# Side-chain replacements in a minibinder against a Pvc16 N-terminal domain-containing protein

The target is a Pvc16 N-terminal domain-containing protein from Gammaproteobacteria.

Target sequence: MDPLILHKVQQTLQALIERRVLALDNDSEREIELSFVAPDESFVSELSTRPVINCYLIGIAEDRSRRRSDPVRAVINDQKTSSTIYQEPRYVDISYMLTVWSKDKTGSALIEHMLIGYLITGLGYFDFLPTDLQQAFQLNTDPFGIRMTLFGSEHSEKVTGQVWQAMGSTPKPSLMLSLSIPVTIAEPGAVSVVREIDRAMEHH

Starting binder sequence: GEAEIERLMAEFYRGVQQLGEPAFVRKLIRRFERGRLERVAERDPFVRELYDVMQRLRGNPRFQAELERMLAAQ

Co-folded model of the target and the binder:
């Protein structure tokens, strides 16, 4: 198990947002910043004139819905000439609260709605965190992948007025981005060779 | 020499193709012209590879014309 898996996921997510969300902004003079810190009073007081997309990790839980009942998974290569046997991993679901911030004197709400639109458009096409981008950050979750889910309305149960009061901030529209990460990926074949032998022995 | 420029231009096009998103590439070109591409290259290894090639092509007239064409392409 890679102890840096969440660190690498953050790096990969940051690169994805740069490529697919921030690139949607046609204004050649505007720079949009990314922030991963809590959007508390300190964050708000330190806002610059640049708009900010804030990606705050607000929740971590086990994702039991992705675990298959079969303890092993066979993955057939593209040529259908061989099979690699994997042990079924455990999955962790991490939740980012996505919020948008602007200090523009006359148009802050309009810019914030624009940023929300960029987030929905840029991230709405992905069911999984792209594997080529994961590989760039030495993150290997194959063959399971990191499932991405963007939920605007479901996050209301996790982000309450009490959460906003604890941060010392006025409630803002937010999006929830969930990533389901396979965290206990074993080396392929080690356990599966024993299981295949056991299956063959059972037929005798 | 001219062979070196041809090789670097081929590497530039390969890097652009690898990124695959024209809008993102245009943003990168503008950051490069403003001296601000290094910050993105620190975070994205594919951008780092492209940035290193662009640095070696800096000042070359063929490269400059290509950047102008790509920014105009929408």
């Amino acid at each position: 198990m890679d102890p840096l898996i969440l660190h690498k996921v953050q790096q990969t997510l940051q690169a994805l947002i740069e490529r697919r969300v921030l690139a949607l902004d046609n204004d050649s003079e505007r720079e949009i910043e990314l922030s991963f810190v809590a959007p508390d009073e300190s964050f708000v007081s330190e806002l610059s004139t640049r708009p900010v997309i804030n990606c705050y990790l607000i929740g971590i839980a086990e994702d039991r819905s992705r675990r298959r009942s079969d303890p092993v998974r066979a993955v057939i290569n593209d040529q259908k000439t061989s099979s690699t046997i994997y042990q079924e991993p455990r999955y962790v679901d991490i939740s980012y609260m996505l919020t948008v911030w602007s200090k523009d004197k006359t148009g802050s709400a309009l810019i914030e709605h624009m940023l929300i639109g960029y987030l929905i458009t840029g991230l709405g096409y992905f069911d999984f965190l792209p594997t080529d981008l994961q590989q760039a950050f030495q993150l290997n979750t194959d063959p399971f992948g990191i499932r991405m889910t963007l939920f605007g309305s479901e996050h209301s149960e996790k982000v309450t007025g009490q959460v906003w009061q604890a941060m010392g901030s006025t409630p803002k529209p937010s999006l929830m981005l969930s990533l389901s990460i396979p965290v206990t990926i074993a080396e392929p074949g080690a356990v599966s060779v024993v299981r295949e032998i056991d299956r063959a022995m059972e037929h005798h | 020499g001219e062979a070196e420029i041809e090789r670097l231009m081929a590497e530039f096009y390969r890097g652009v193709q690898q990124l695959g998103e024209p809008a993102f590439v245009r943003k990168l070109i503008r950051r490069f012209e403003r001296g601000r591409l290094e910050r993105v290259a620190e975070r994205d290894p594919f951008v780092r590879e492209l940035y290193d090639v662009m640095q070696r092509l800096r000042g070359n007239p063929r490269f400059q014309a290509e950047l102008e064409r790509m920014l105009a392409a929408q």

All structures and effects described here are predicted rather than measured, and real binding may differ.

## Step 1: L19I+A23G

Binder L19, in helix 1, grazes target R19, while binder A23, in helix 2, rests against target A23. The pair of replacements is predicted to be roughly neutral for binding, and the starting sequence remains the working design. The binder docks differently, with I19 brushing target D132 and G23 brushing target Y125, so the result says little about the original contacts.

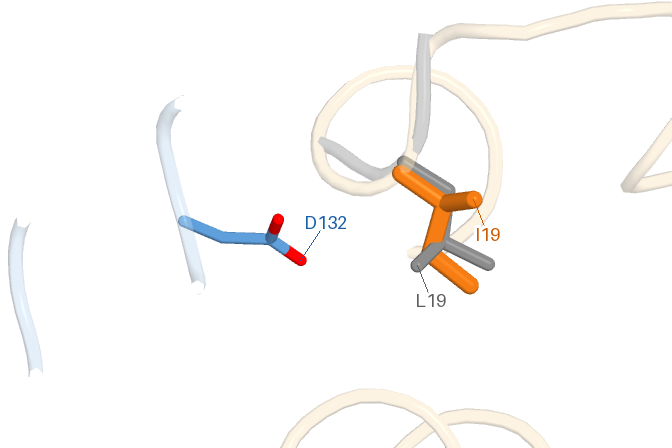
L19I near target D132, with the old binder overlaid on the new pose, the old side chain gray, the new one orange and the target's residues blue. Only one of the repeated predictions is pictured each time, with dashes for its possible hydrogen bonds; the discussion ignores those that don't recur across predictions.

## Step 2: R34E

Binder R34, in helix 2, forms a salt bridge with target E29 and a hydrogen bond to the backbone of target S28. In silico, the variant's affinity declines relative to the working design. No reliable pose emerges, probably because glutamate cannot donate that hydrogen bond and would repel E29.

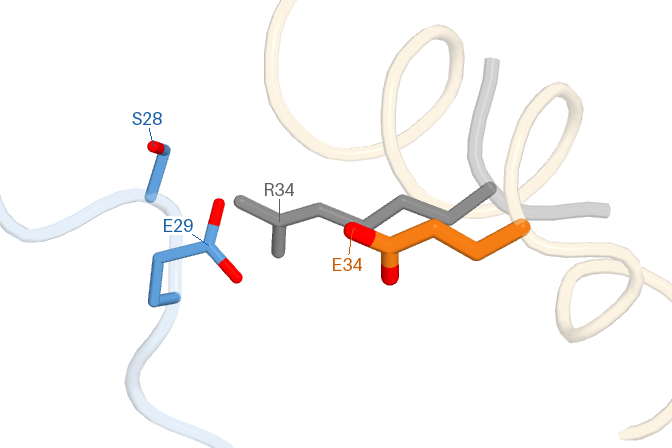
R34E beside target S28 and E29.

## Step 3: F24Q

Binder F24, in helix 2, lies against E18, R19 and A23 on a target helix. Predicted binding after F24Q is weaker, and the complex is not modelled with confidence. The carbon-rich stems of charged residues can offer a nonpolar surface, which a polar amide likely suits poorly.

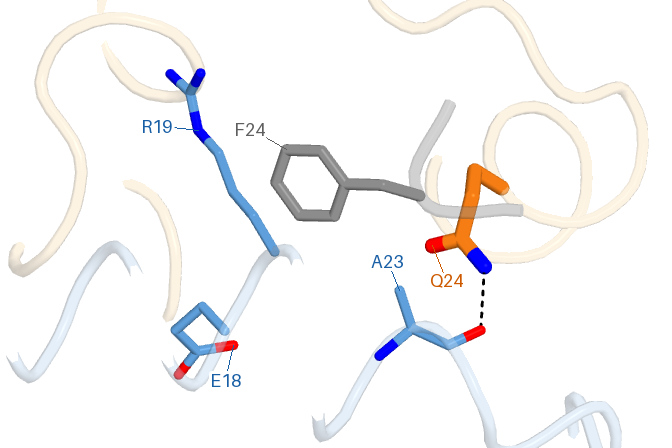
F24Q beside target E18, R19 and A23.

## Step 4: A23I+F24A

Both binder residues touch target A23, and F24 also covers target E18 and R19. Relative to the working design, the pair seems to disfavor complex formation in the model. The binder's placement becomes uncertain. Isoleucine may crowd the target helix, or alanine may leave a gap, but the effects cannot be separated.

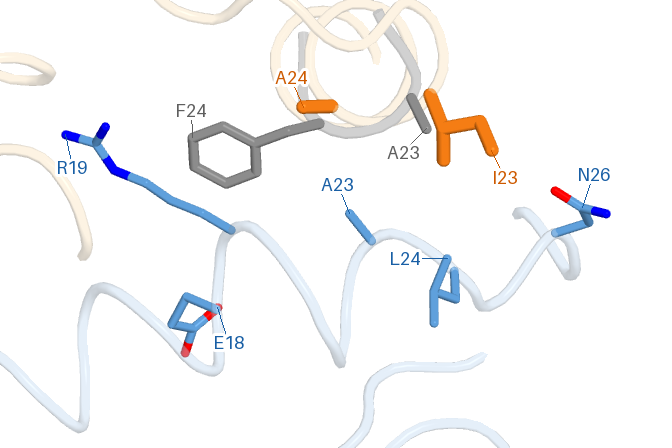
A23I+F24A overlaid on the earlier pose, with target E18, R19, A23, L24 and N26.

## Step 5: F24R+R43Y

Binder F24 sits against target E18, R19 and A23, while binder R43, in helix 3, touches target Q14 and pairs with E18. According to the prediction, the variant binds worse than the working design. It has no dependable pose. Arginine at position 24 could repel target R19, and tyrosine cannot keep the salt bridge, so either may contribute.

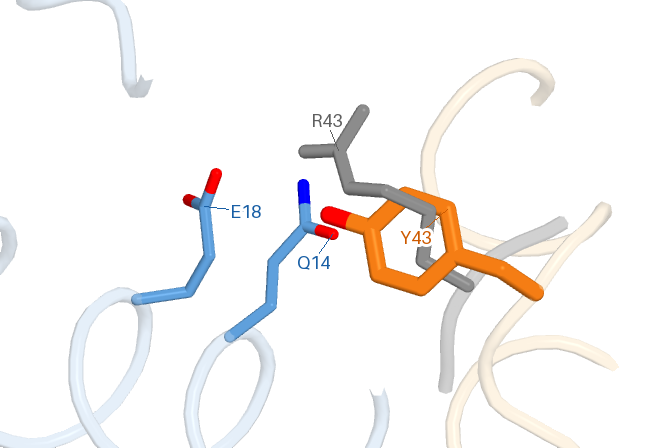
R43Y overlaid on the earlier pose, with target Q14 and E18.

## Step 6: F24L

Leucine replaces the binder's aromatic ring against target E18, R19 and A23. The change greatly helps predicted binding, and this variant becomes the working design.

Binder L24 keeps the contact with target R19 and reaches target L22. Nearby, binder K27 gives up packing against target A23 and D25 and hydrogen-bonds to the backbone of L22. Binder R31 also settles against L22 and hydrogen-bonds to the backbone of target R30. Leucine plausibly keeps the nonpolar contact in a more compact shape, letting helix 2 fit better around target L22.

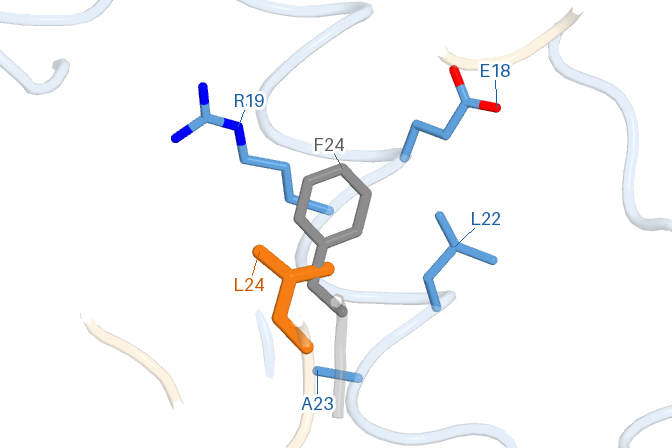
F24L among target E18, R19, L22 and A23.

## Step 7: G15H+E21D

Binder G15, in helix 1, has no consistent target contact, while E21, in the following loop, forms a salt bridge with target R20. The pair is predicted to be strongly unfavorable for binding. H15 finds no steady partner and D21 keeps the bridge, but binder K27 no longer rests on target L22. The contacts at the replaced positions do not explain so large a decline.

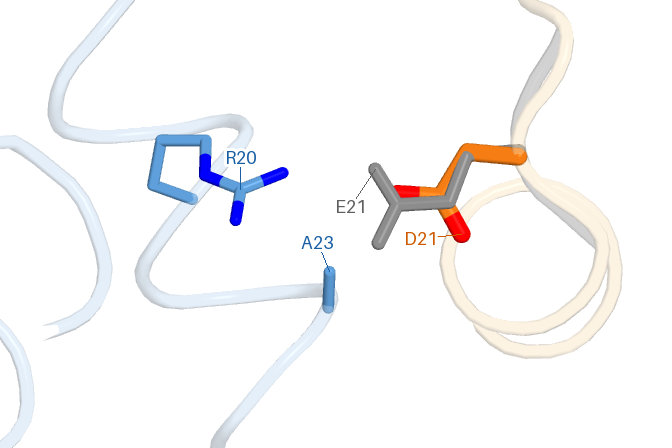
E21D beside target R20 and A23.

## Step 8: Q17E+L24F

Binder Q17, in helix 1, makes no lasting contact, whereas binder L24 lies against target R19 and L22. The variant's computed affinity falls below that of the working design. The pose changes, putting binder F24 against target R20, L24 and F126, with binder E17 still unengaged. This agrees with the preference for leucine in step 6, although the added charge may also matter.

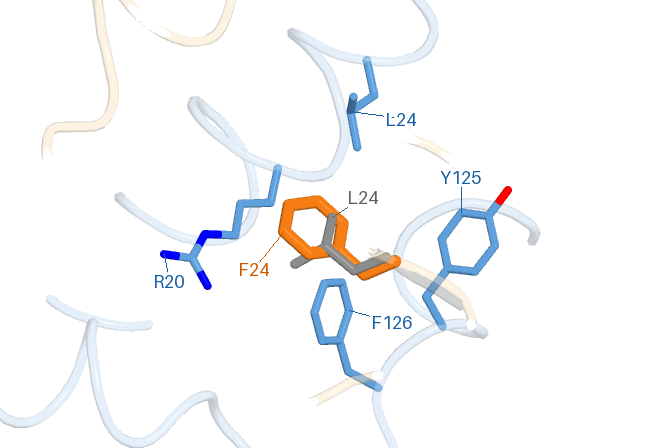
L24F with target R20, L24, Y125 and F126, the old binder overlaid on the new pose.

## Step 9: A23R

In the working design, binder A23 makes only light contact with target A23. Modelled binding after A23R is much weaker. No convincing complex forms, which suggests that a long, charged side chain is hard to accommodate so near the target helix.

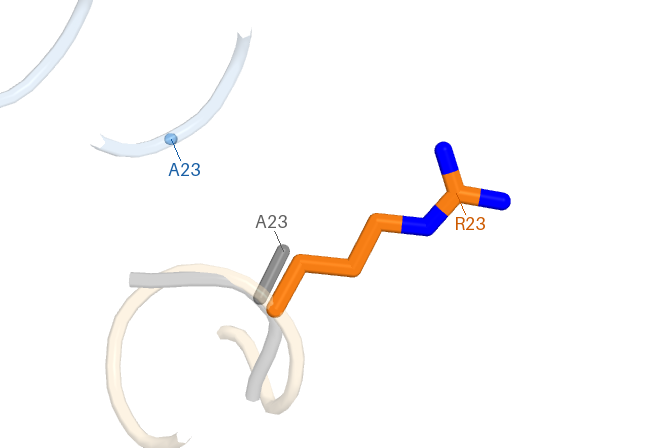
A23R overlaid on the earlier pose, beside target A23.

## Step 10: R31L+F46Q

Binder R31, in helix 2, touches target L22, hydrogen-bonds to the backbone of target R30 and pairs with target E31. Binder F46, in helix 4, lies against target D132, L133 and A136. In the model, the pair seems to strongly favor complex formation, and both replacements join F24L in the working design.

Binder Q46 stays against target A136 and adds a hydrogen bond to target R19, while binder L31 only skims target L22. The two A23 residues now pack together. Binder K27 loses its hydrogen bond to L22, and binder V40 and R43 lose their packing against target E18 and Q14, respectively. The new bond to R19 is a plausible source of the gain, but neither replacement is tested alone.

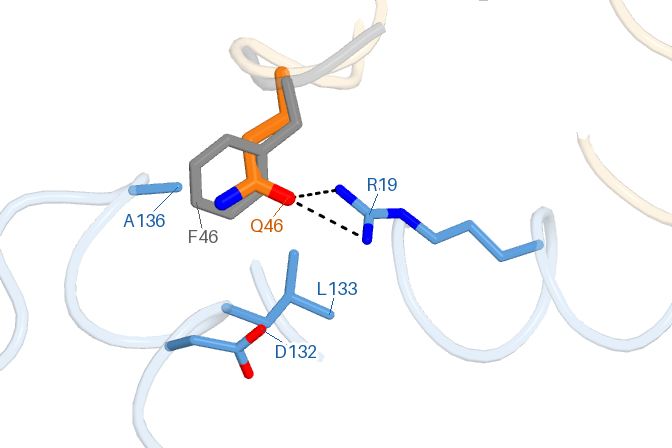
F46Q among target R19, D132, L133 and A136.

## Step 11: A23V

Binder A23 now sits directly against target A23. According to the prediction, the valine variant binds far worse than the working design. V23 keeps the same partner, so no lost contact explains the result. Its branched side chain may fit the space poorly, and valine is also less favorable than alanine within a helix.

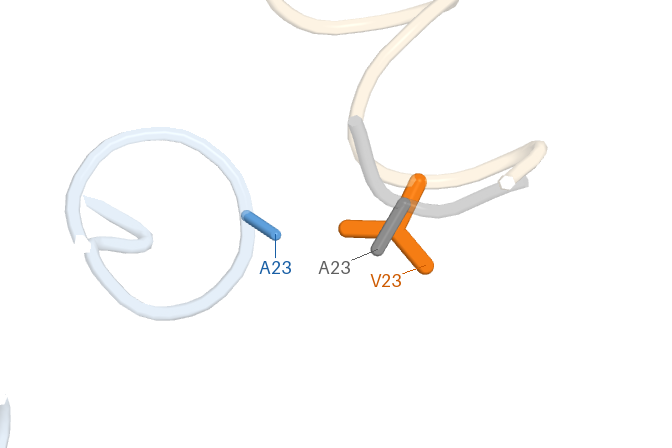
A23V facing target A23.

## Step 12: L24M+R36H

Binder L24 contacts target R19 and L22, and binder R36, in helix 3, forms a salt bridge with target E31. The change badly hurts predicted binding.

Binder M24 keeps R19 but trades L22 for target A23, and H36 offers E31 a hydrogen bond in place of the bridge. Binder V40 also leaves L22. New contacts from binder K27 to target D25 and D27, and from binder R30 to target S28, apparently fail to offset the thinner packing around L22, the lost charge pair, or both.

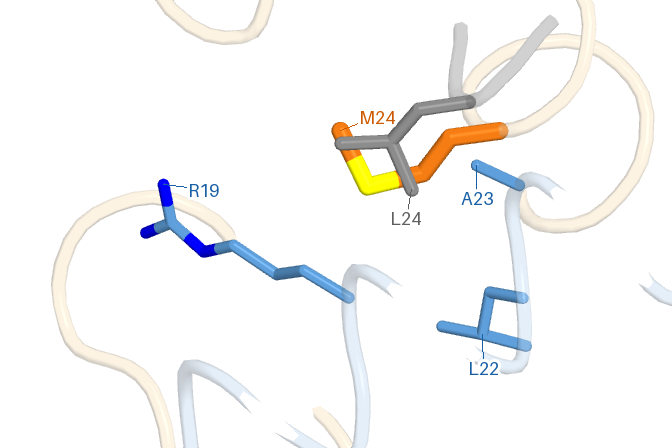
L24M beside target R19, L22 and A23.

## Step 13: R36K+R39Q

Both arginines, in binder helix 3, form salt bridges with target E31, and R39 also lies near the positive target R50. The pair is expected to be highly unfavorable for binding. Binder K36 keeps its bridge but sits close to R50, Q39 has no stable contact, and the two A23 residues no longer pack together. Target E31 may be better served by two arginines than by a lone lysine.

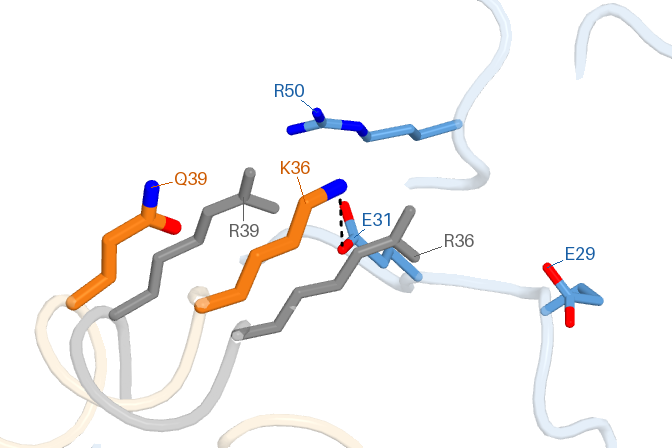
R36K+R39Q near target E29, E31 and R50.

## Step 14: P45I

Binder P45, at the start of helix 4, rests on target F137. In silico, the variant's affinity drops far below that of the working design.

I45 holds no steady contact, and the losses spread: binder L24 leaves target L22, binder R34 loses its hydrogen bond to target S28, and binder R36 loses its bridge to target E31. Binder K27 gains polar contacts with target D25, D27 and R30. Proline probably both fits the aromatic ring and stiffens the backbone in a way that positions the wider interface.

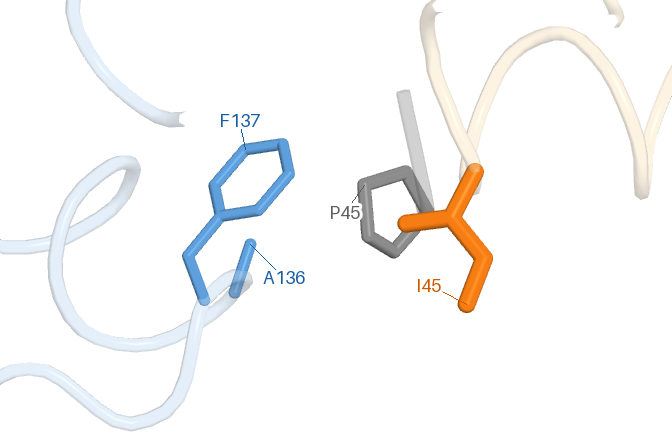
P45I near target A136 and F137.

## Step 15: A23L+D44L

Binder A23 meets target A23, while binder D44, in the loop before helix 4, touches target A15 and pairs with target R19. Predicted binding after these replacements is much weaker, and no trustworthy pose results. Extra bulk at position 23 and removal of the salt bridge are both plausible causes.

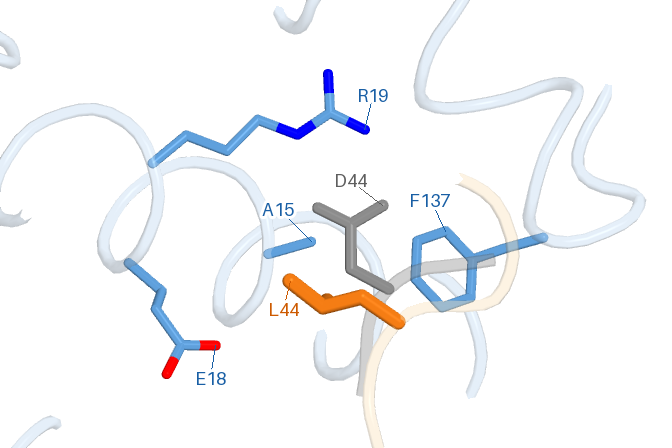
D44L overlaid on the earlier pose, with target A15, E18, R19 and F137.

## Step 16: R39E

Binder R39 pairs with target E31 despite the like charge of nearby target R50. Relative to the working design, R39E seems to disfavor the modelled complex. E39 gains no consistent partner, not even R50. As with glutamine at this position, losing the attraction to E31 likely outweighs any relief from repulsion.

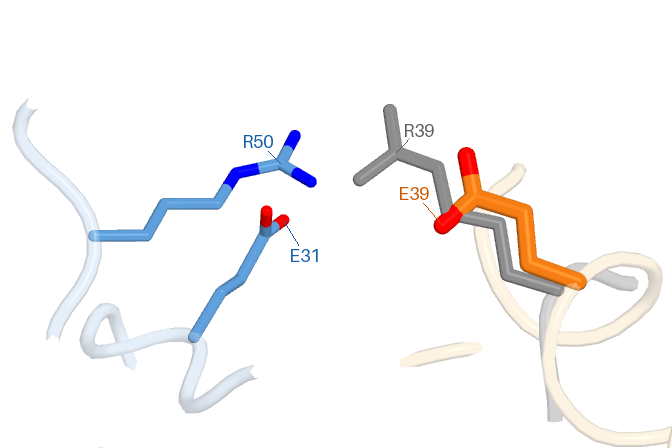
R39E near target E31 and R50.

## The final design and what the target favors

The best design is F24L+R31L+F46Q, from step 10. It is predicted to bind far better than the starting binder, with a confidently modelled interface.

Final binder sequence: GEAEIERLMAEFYRGVQQLGEPALVRKLIRLFERGRLERVAERDPQVRELYDVMQRLRGNPRFQAELERMLAAQ

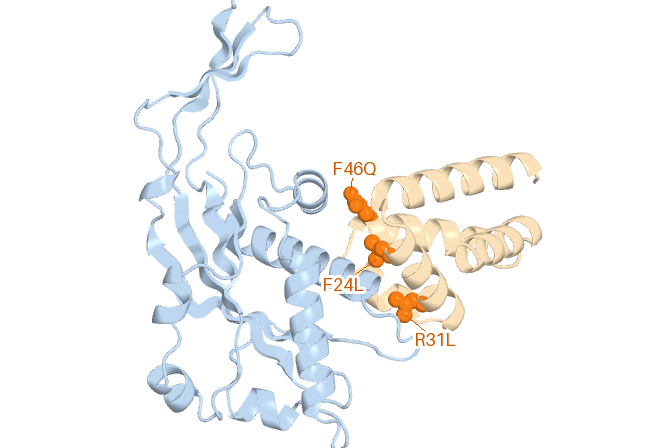
The whole final complex, with the target pale blue, the binder pale orange and the side chains that differ from the start as orange spheres.

The predictions favor compact nonpolar packing around target L22 and A23. On the binder, this means alanine at position 23 and leucine at 24, with K27 and V40 also covering L22. In helix 4, they favor P45 against target F137 and Q46 hydrogen-bonded to target R19, although Q46 is supported only together with binder L31.

Complementary charges surround this patch. Binder R34 meets target E29, R36 and R39 meet target E31, and R43 meets target E18, while the binder's acidic E21 and D44 meet target R20 and R19. Among these charged positions, only 34 and 39 are tested alone.

The predictions argue against enlarging binder position 23, putting an aromatic or polar side chain at 24, placing an acid at 34 or 39, and exchanging the proline at 45 for isoleucine.